Reading the interface of a minibinder against an eL8-family protein

The starting design is a helical minibinder of 86 residues that rests mainly on its second and fourth helices. Its target is a ribosomal protein eL8/eL30/eS12/Gadd45 domain-containing protein from Eubacteriales.

Target sequence: MRPDKVLSMIGIAARAGSIASGEFSTEKAVKGGKACLVILAKDASQNTRKHFSDMCGYRHIPLYEYADKKQLGNCIGKECRASMAVTDQNLAGAIVKKLTETEQLNNGGNR

Starting binder sequence: PSLAAGIEGLSPRERIRLLRRAARVLIRADARGRPRRAIREFMAVLEGAPPHLRSLRREVEEIIRELRRHGLHDIADLLDAFLEPD

The predicted pose of the binder on its target:
């Protein structure tokens, strides 16, 4: 049985000190130029979704919706998290590759 | 200096040797309670490795076993997932 590869990589990124999680820390990482990727929970509020969509769009930072708040929090050893930023470029790239593979499988008609 | 520098020009066997070196650095760093940079370096080396390393599966499996022996199960599980075809 295989664990979720995206969530596993996020957990490893957290162990590497490369995750800023929660709305305040995510926003700080984006505005400070440290965010290489932003991940939003699919059950994040519309206000949160719009806020980060506008901010990342303006700054050309990749933004993906994945999992739910409980899953995102748990994979980094925390409570629910609506948002997080990956602050290492190599880890962000690896995660994006898995996100696009997973998103295609989940959104490509088998979901 | 990054262990992943110059990985684009390496053969698959050379990349696996580099991955083993990165794993051993990580094992030592984790034992000292300072794994963060070593995790980033390991992931950079892994990201650059060719996705079709099944001809070197035995060598990769040895790295996985070494990581598990030292309690790095999350890293070992991720590496094991890279051995599976999609």
């Amino acid at each position: 049985m295989r664990p979720d590869k995206v969530l596993s990589m996020i957990g490893i990124a957290a162990r590497a000190g490369s995750i800023a999680s929660g709305e305040f820390s995510t926003e700080k990482a984006v505005k400070g130029g440290k965010a290489c990727l932003v991940i939003l929970a699919k059950d994040a509020s519309q206000n949160t979704r719009k806020h980060f969509s506008d901010m990342c769009g303006y700054r050309h930072i990749p933004l993906y919706e994945y999992a739910d708040k409980k899953q995102l929090g748990n994979c980094i050893g925390k409570e629910c998290r609506a948002s997080m930023a990956v602050t290492d470029q190599n880890l962000a790239g690896a995660i994006v590759k898995k996100l696009t593979e997973t998103e295609q499988l989940n959104n490509g008609g088998n979901r | 200096p990054s262990l992943a520098a110059g990985i684009e020009g390496l053969s698959p066997r050379e990349r696996i040797r580099l991955l083993r070196r990165a794993a051993r650095v990580l094992i030592r760093a984790d034992a000292r309670g300072r794994p963060r940079r070593a995790i980033r370096e390991f992931m950079a080396v892994l990201e650059g490795a060719p996705p079709h390393l099944r001809s070197l599966r035995r060598e990769v499996e040895e790295i996985i076993r070494e990581l598990r022996r030292h309690g790095l199960h999350d890293i070992a599980d991720l590496l094991d997932a890279f051995l599976e075809p999609d």

The binder's Ile39, Met43, Ile75 and Leu78 cover a nonpolar patch formed by the target's Met9, Ile12, Ala16 and Leu91. Around it, binder Asp30 and Asp74 form salt bridges with target Arg15, and binder Glu47 pairs with target Lys97. All structures and binding effects described here are computed, and none is an experimental measurement.

Each round makes one substitution in the working design, the best so far.

Problem 1. What happens when Arg40, in the binder's second helix, changes to Pro?

Solution. Predicted affinity decreases. Arg40 hydrogen-bonds to the backbone of target Ala16 and lies against Asp88. Proline touches the target's Asp88 and Leu91 but cannot donate that bond. This loss, perhaps together with proline's tendency to strain helices, probably accounts for the result. Arg40 stays.

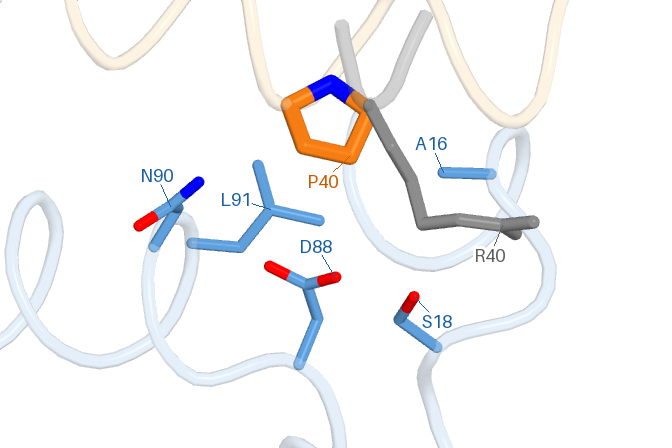
Arg40 to Pro, with the old side chain in gray, the new one in orange, and target residues including Ala16, Asp88 and Leu91 in blue. These views use one predicted model apiece and draw its polar contacts as dashes; a bond that most other predictions lack is treated as absent in the text.

Problem 2. How does the charge reversal Arg36 to Asp, on the same helix, fare?

Solution. Predicted affinity is about the same. Arginine rests against target Ala16 and Gly17, while the shorter aspartate reaches only Ala16. Elsewhere, binder Phe82 gains contact with target Lys98. Neither the positive charge nor the Gly17 contact appears essential, but with no gain the working design keeps Arg36.

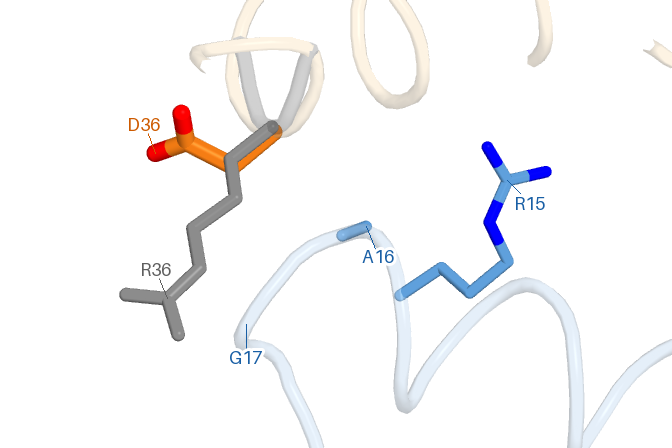
Arg36 to Asp, beside target Arg15, Ala16 and Gly17.

Problem 3. What is the effect of Asp80 to Glu in the binder's fourth helix?

Solution. The substitution is computed to be neutral. Neither acid holds a consistent contact with the target, so the extra methylene seems to have nothing to reach. Asp80 remains.

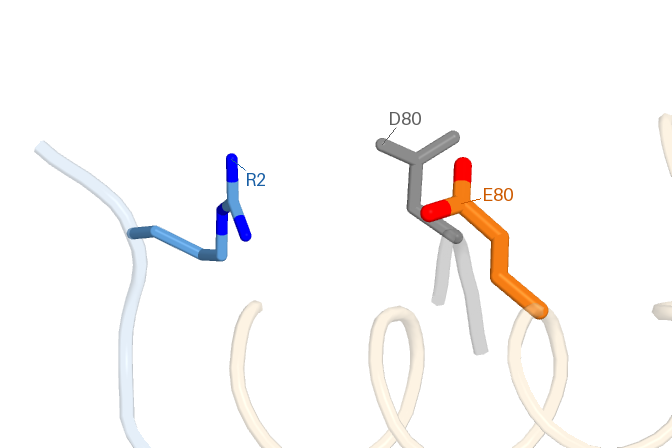
Asp80 to Glu, shown with target Arg2.

Problem 4. What follows from Ala81 to Leu, one position further along?

Solution. Predicted affinity increases. Alanine touches only target Lys5, whereas leucine fits against both Pro3 and Lys5, and its backbone hydrogen-bonds to Lys5. Binder Phe82 also settles against target Lys98. The larger side chain probably helps by covering nonpolar surface on the proline ring and the lysine's hydrocarbon stem. Leu81 enters the working design.

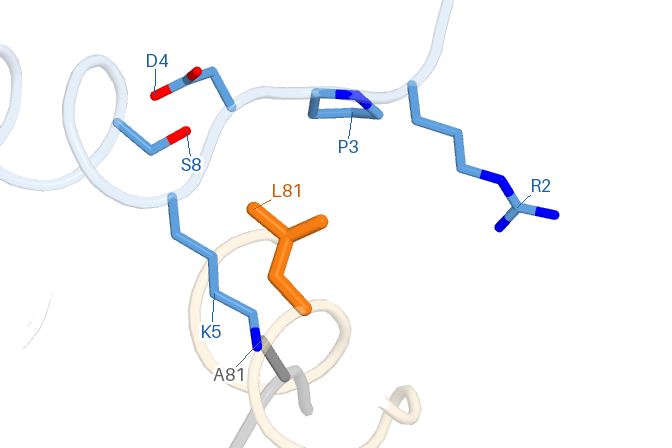
Ala81 to Leu, with target residues including Pro3, Asp4 and Lys5.

Problem 5. How does the design respond to Leu56 to Asn in a binder loop?

Solution. There is no appreciable change in predicted affinity. Neither residue engages the target steadily, which may be why a polar side chain can replace a hydrophobic one here. Leu56 is retained.

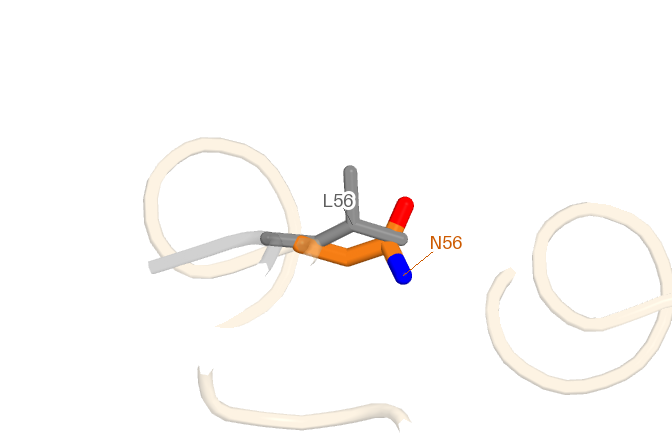
Leu56 to Asn, with no target residue near enough to be drawn.

Problem 6. What does Arg54 to Lys, also in a binder loop, do?

Solution. Predicted affinity holds level. Arg54 sits near the like charge of target Lys5, while the new lysine has no regular partner. Binder Asp86 loses both a salt bridge to target Lys5 and its closeness to target Glu101, so relieved repulsion and lost attraction may cancel. Arg54 stays.

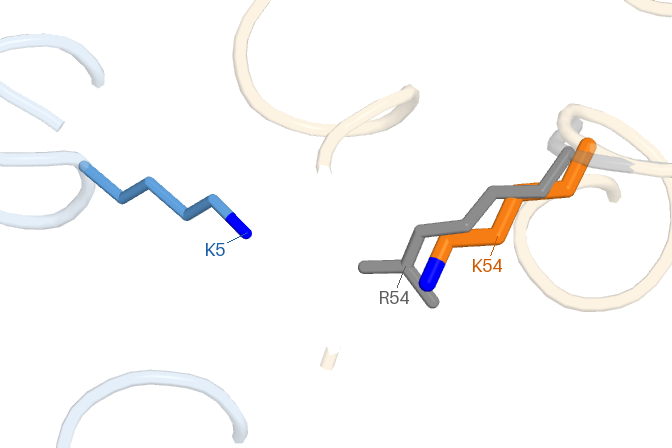
Arg54 to Lys, shown with target Lys5.

Problem 7. What comes of Asp30 to Phe in the binder's first helix?

Solution. This substitution is computed to be unfavorable. The salt bridge with target Arg15 gives way to a ring lying against that arginine, and the backbone of binder Leu81 loses its hydrogen bond to target Lys5. This round alone cannot separate the lost bonds from the added bulk. Asp30 is kept.

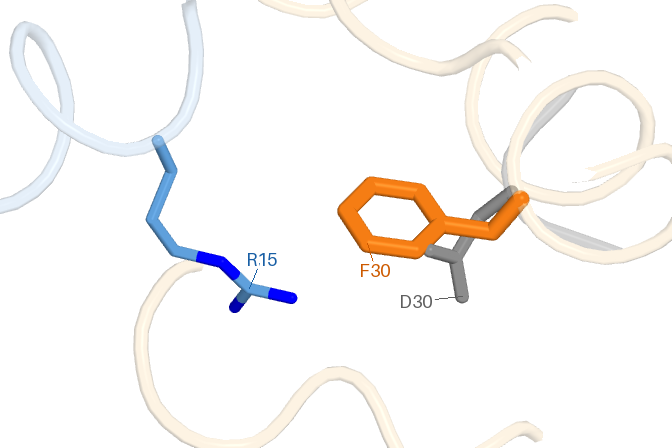
Asp30 to Phe, next to target Arg15.

Problem 8. Back on the binder's second helix, how does Arg36 to Tyr turn out?

Solution. Predicted affinity decreases sharply. Tyrosine keeps contact with target Ala16 and loses Gly17, but aspartate does the same at no cost. The likelier cause is indirect: binder Arg40 gives up its hydrogen bond to the target's Ala16 backbone, pairing with Asp88 and touching Leu91 instead. Binder Phe82 also leaves target Met9. The ring may be disturbing the surrounding interface, and it is not adopted.

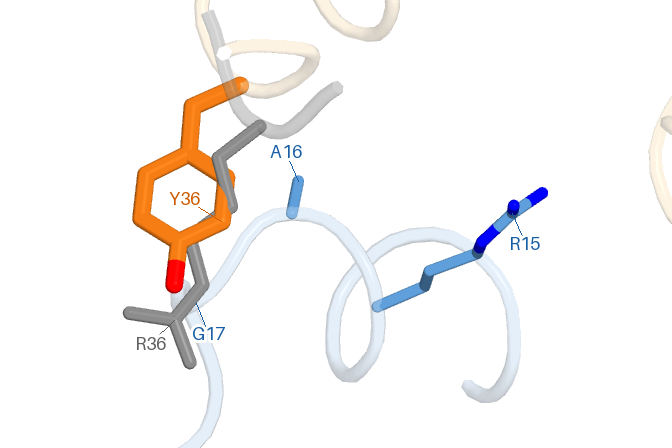
Arg36 to Tyr, beside target Arg15, Ala16 and Gly17.

Problem 9. What results from Pro50 to Glu, further along the second helix?

Solution. Predicted affinity increases greatly. Proline has no lasting contact with the target, but glutamate forms salt bridges with its Lys97 and Lys98. These apparently outweigh the nearby negative charge of target Glu101.

Other contacts shift too. Binder Asp74 now leans on target Ile12 in place of Arg15, though it keeps the salt bridge, and binder Phe82 reaches target Lys5. Binder Ala44 parts from target Asn90, and binder Leu81 loses its backbone hydrogen bond. Glu50 joins Leu81 in the working design.

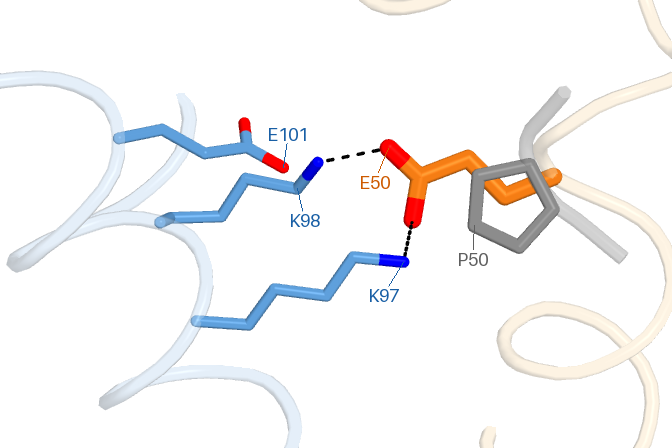
Pro50 to Glu, with target Lys97, Lys98 and Glu101.

Problem 10. What happens with Asp30 to Leu in the first helix?

Solution. The computed effect is neutral. Leucine only grazes target Arg15, so the salt bridge is gone, although binder Asp74 gains packing against that arginine. The Asp30 bridge therefore looks dispensable, and phenylalanine's penalty more likely reflects its size or shape than the missing charge. Asp30 remains.

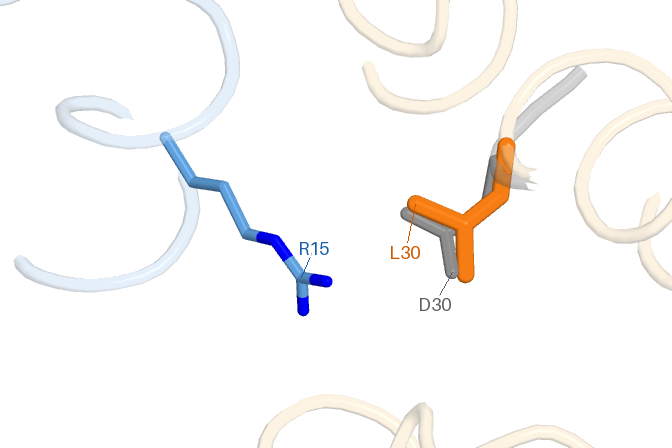
Asp30 to Leu, next to target Arg15.

Problem 11. How does Glu50 to Tyr, in the second helix, compare with the working design?

Solution. It is computed to be strongly unfavorable. Tyrosine lies against target Lys98 and hydrogen-bonds to Glu101, but forfeits the salt bridges to Lys97 and Lys98. Since even removing the repulsion from Glu101 does not compensate, negative charge seems to be what matters here. Glu50 stays.

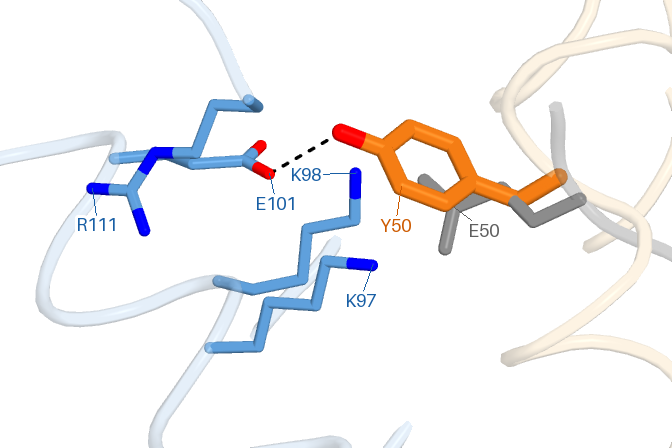
Glu50 to Tyr, with target residues including Lys97, Lys98 and Glu101.

Problem 12. What is the effect of Ile39 to Trp on the same helix?

Solution. A large decrease in predicted affinity follows. Isoleucine fits against target Arg15 and Ala16. Tryptophan adds target Ile12, while binder Asp30 loses its bridge to Arg15. That bridge appears expendable in round 10, so the contacts alone do not explain the drop; the indole may be too bulky for this site. Ile39 is retained.

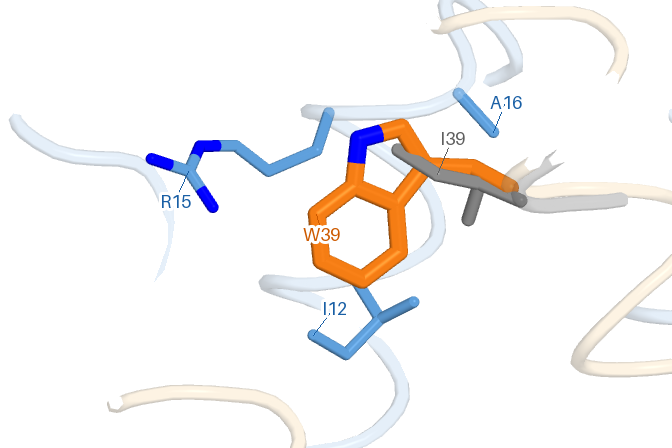
Ile39 to Trp, among target Ile12, Arg15 and Ala16.

Problem 13. What does Asp74 to Gly do in the binder's fourth helix?

Solution. Predicted affinity decreases. Aspartate touches target Ile12 and pairs with Arg15, whereas glycine hardly reaches Ile12 and has no charge to offer. Binder Phe82 also slips off target Lys5. The lost salt bridge and glycine's weak preference for helices could both contribute. Asp74 is kept.

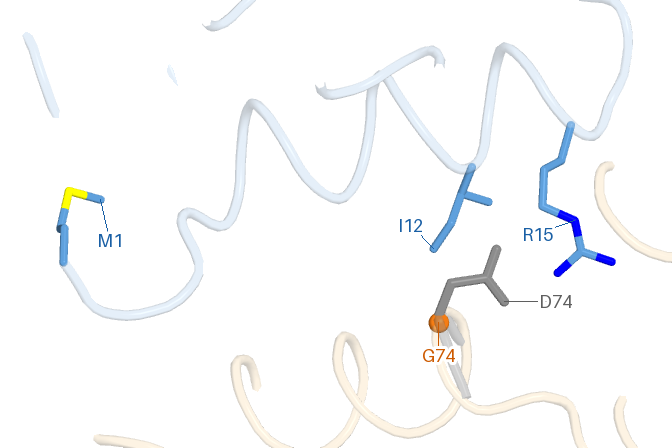
Asp74 to Gly, with target Met1, Ile12 and Arg15.

Problem 14. How does Phe82 to Tyr, also in the fourth helix, fare?

Solution. Predicted affinity is essentially unchanged. Both rings contact the target's Lys5, Met9 and Lys98, and binder Leu78 picks up a contact with Lys5. The hydroxyl seems to be accommodated without adding anything, so Phe82 remains.

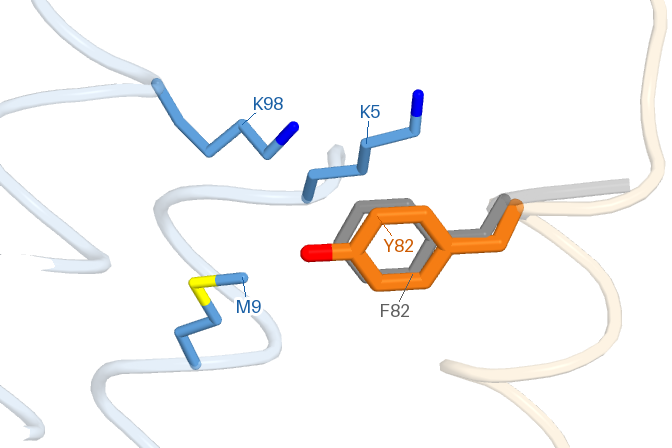
Phe82 to Tyr, among target Lys5, Met9 and Lys98.

Problem 15. What follows from Arg40 to Trp in the second helix?

Solution. The substitution is computed to be highly unfavorable. Tryptophan hydrogen-bonds to target Asp88 and touches Asn90, but the bond to the Ala16 backbone disappears. Binder Glu47 loses contact with target Ala94, while binder Glu84 gains a salt bridge to target Arg2. As with proline, the new contacts seem unable to replace arginine's link to the backbone. Arg40 stays.

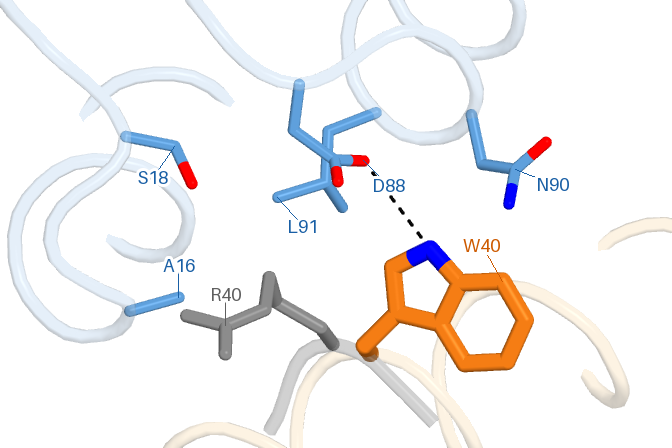
Arg40 to Trp, with target residues including Ala16, Asp88 and Asn90.

Problem 16. One helical turn away, what comes of Met43 to Ile?

Solution. Predicted affinity decreases steeply. In the working design, methionine spans the target's Met9, Ile12 and Leu91, and isoleucine holds only the latter two. Binder Asp74 also shifts its packing from target Ile12 to Arg15. Both side chains are hydrophobic, so the difference is probably shape: a long, flexible chain can reach where a shorter, beta-branched one cannot. Met43 is retained.

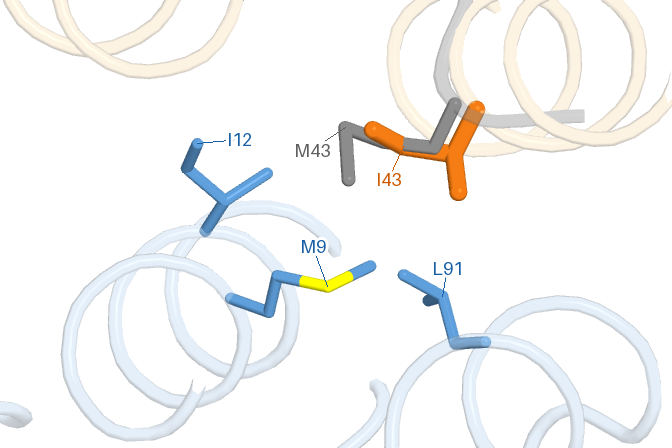
Met43 to Ile, with target Met9, Ile12 and Leu91.

Problem 17. How does the design respond to Leu72 to Tyr in a binder loop?

Solution. This round leaves predicted affinity about where it is. Leucine only brushes target Arg15. Tyrosine lies against it more fully, but binder Asp30 loses its salt bridge to that arginine. One modest interaction may simply be replacing another, and Leu72 stays.

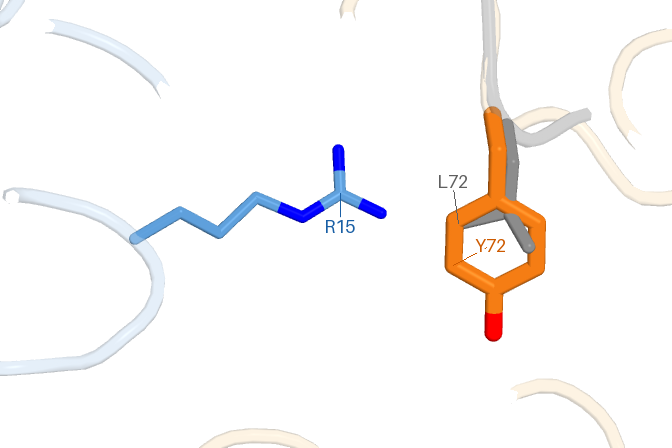
Leu72 to Tyr, beside target Arg15.

Problem 18. What happens with Leu81 to Phe in the fourth helix?

Solution. The change is computed to be unfavorable. Both side chains meet the target's Pro3, Asp4 and Lys5, so the contacts offer no explanation. A flat, rigid ring may follow this surface less well than leucine does. Leu81 is kept.

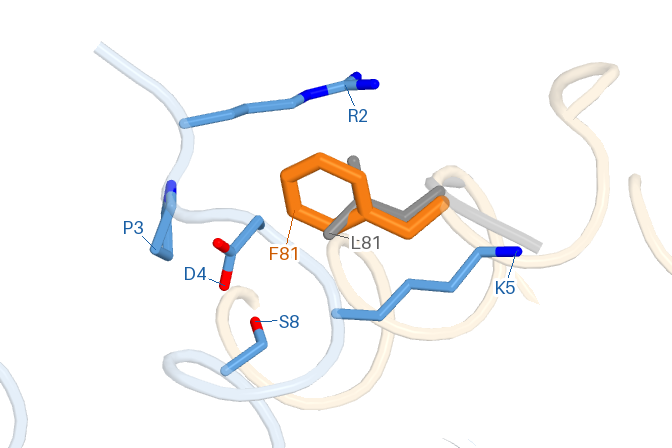
Leu81 to Phe, with target residues including Pro3, Asp4 and Lys5.

The best design overall carries two substitutions, Ala81 to Leu and Pro50 to Glu. Its predicted affinity is far higher than that of the starting design, and its interface is modelled with confidence.

Final binder sequence: PSLAAGIEGLSPRERIRLLRRAARVLIRADARGRPRRAIREFMAVLEGAEPHLRSLRREVEEIIRELRRHGLHDIADLLDLFLEPD

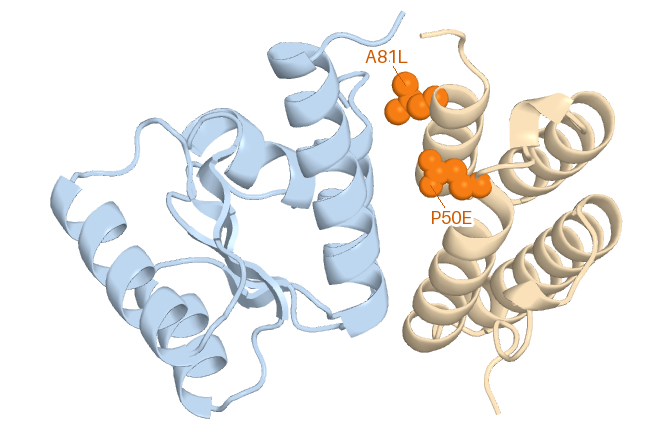
The whole final complex, with the target in pale blue, the binder in pale orange, and the binder's Glu50 and Leu81 side chains as orange spheres.

The predictions favor a binder that covers the target's Met9, Ile12, Ala16 and Leu91 with nonpolar side chains of well-matched shape. They prefer flexible methionine to isoleucine at binder position 43, and compact isoleucine to tryptophan at 39. Binder Ile75 and Leu78 share this patch, though neither is tested. Beside it, leucine at binder position 81 does better than alanine or phenylalanine, and position 82 accepts either phenylalanine or tyrosine.

Around that core, the predictions favor particular polar links: glutamate at binder position 50 for target Lys97 and Lys98, aspartate at 74 for target Arg15, and arginine at 40 for the backbone of target Ala16. Every round that loses this last bond lowers predicted affinity. By contrast, the salt bridge from binder Asp30 appears optional, and the substitutions tried at 54, 56, 72 and 80 make little computed difference.

The predictions argue against proline at binder position 40, glycine at 74, and the aromatic residues tried at 30, 36, 39, 40, 50 and 81. Several of those rings make new contacts and still lower predicted affinity, which suggests that fit and well-placed charge matter more on this target than added bulk.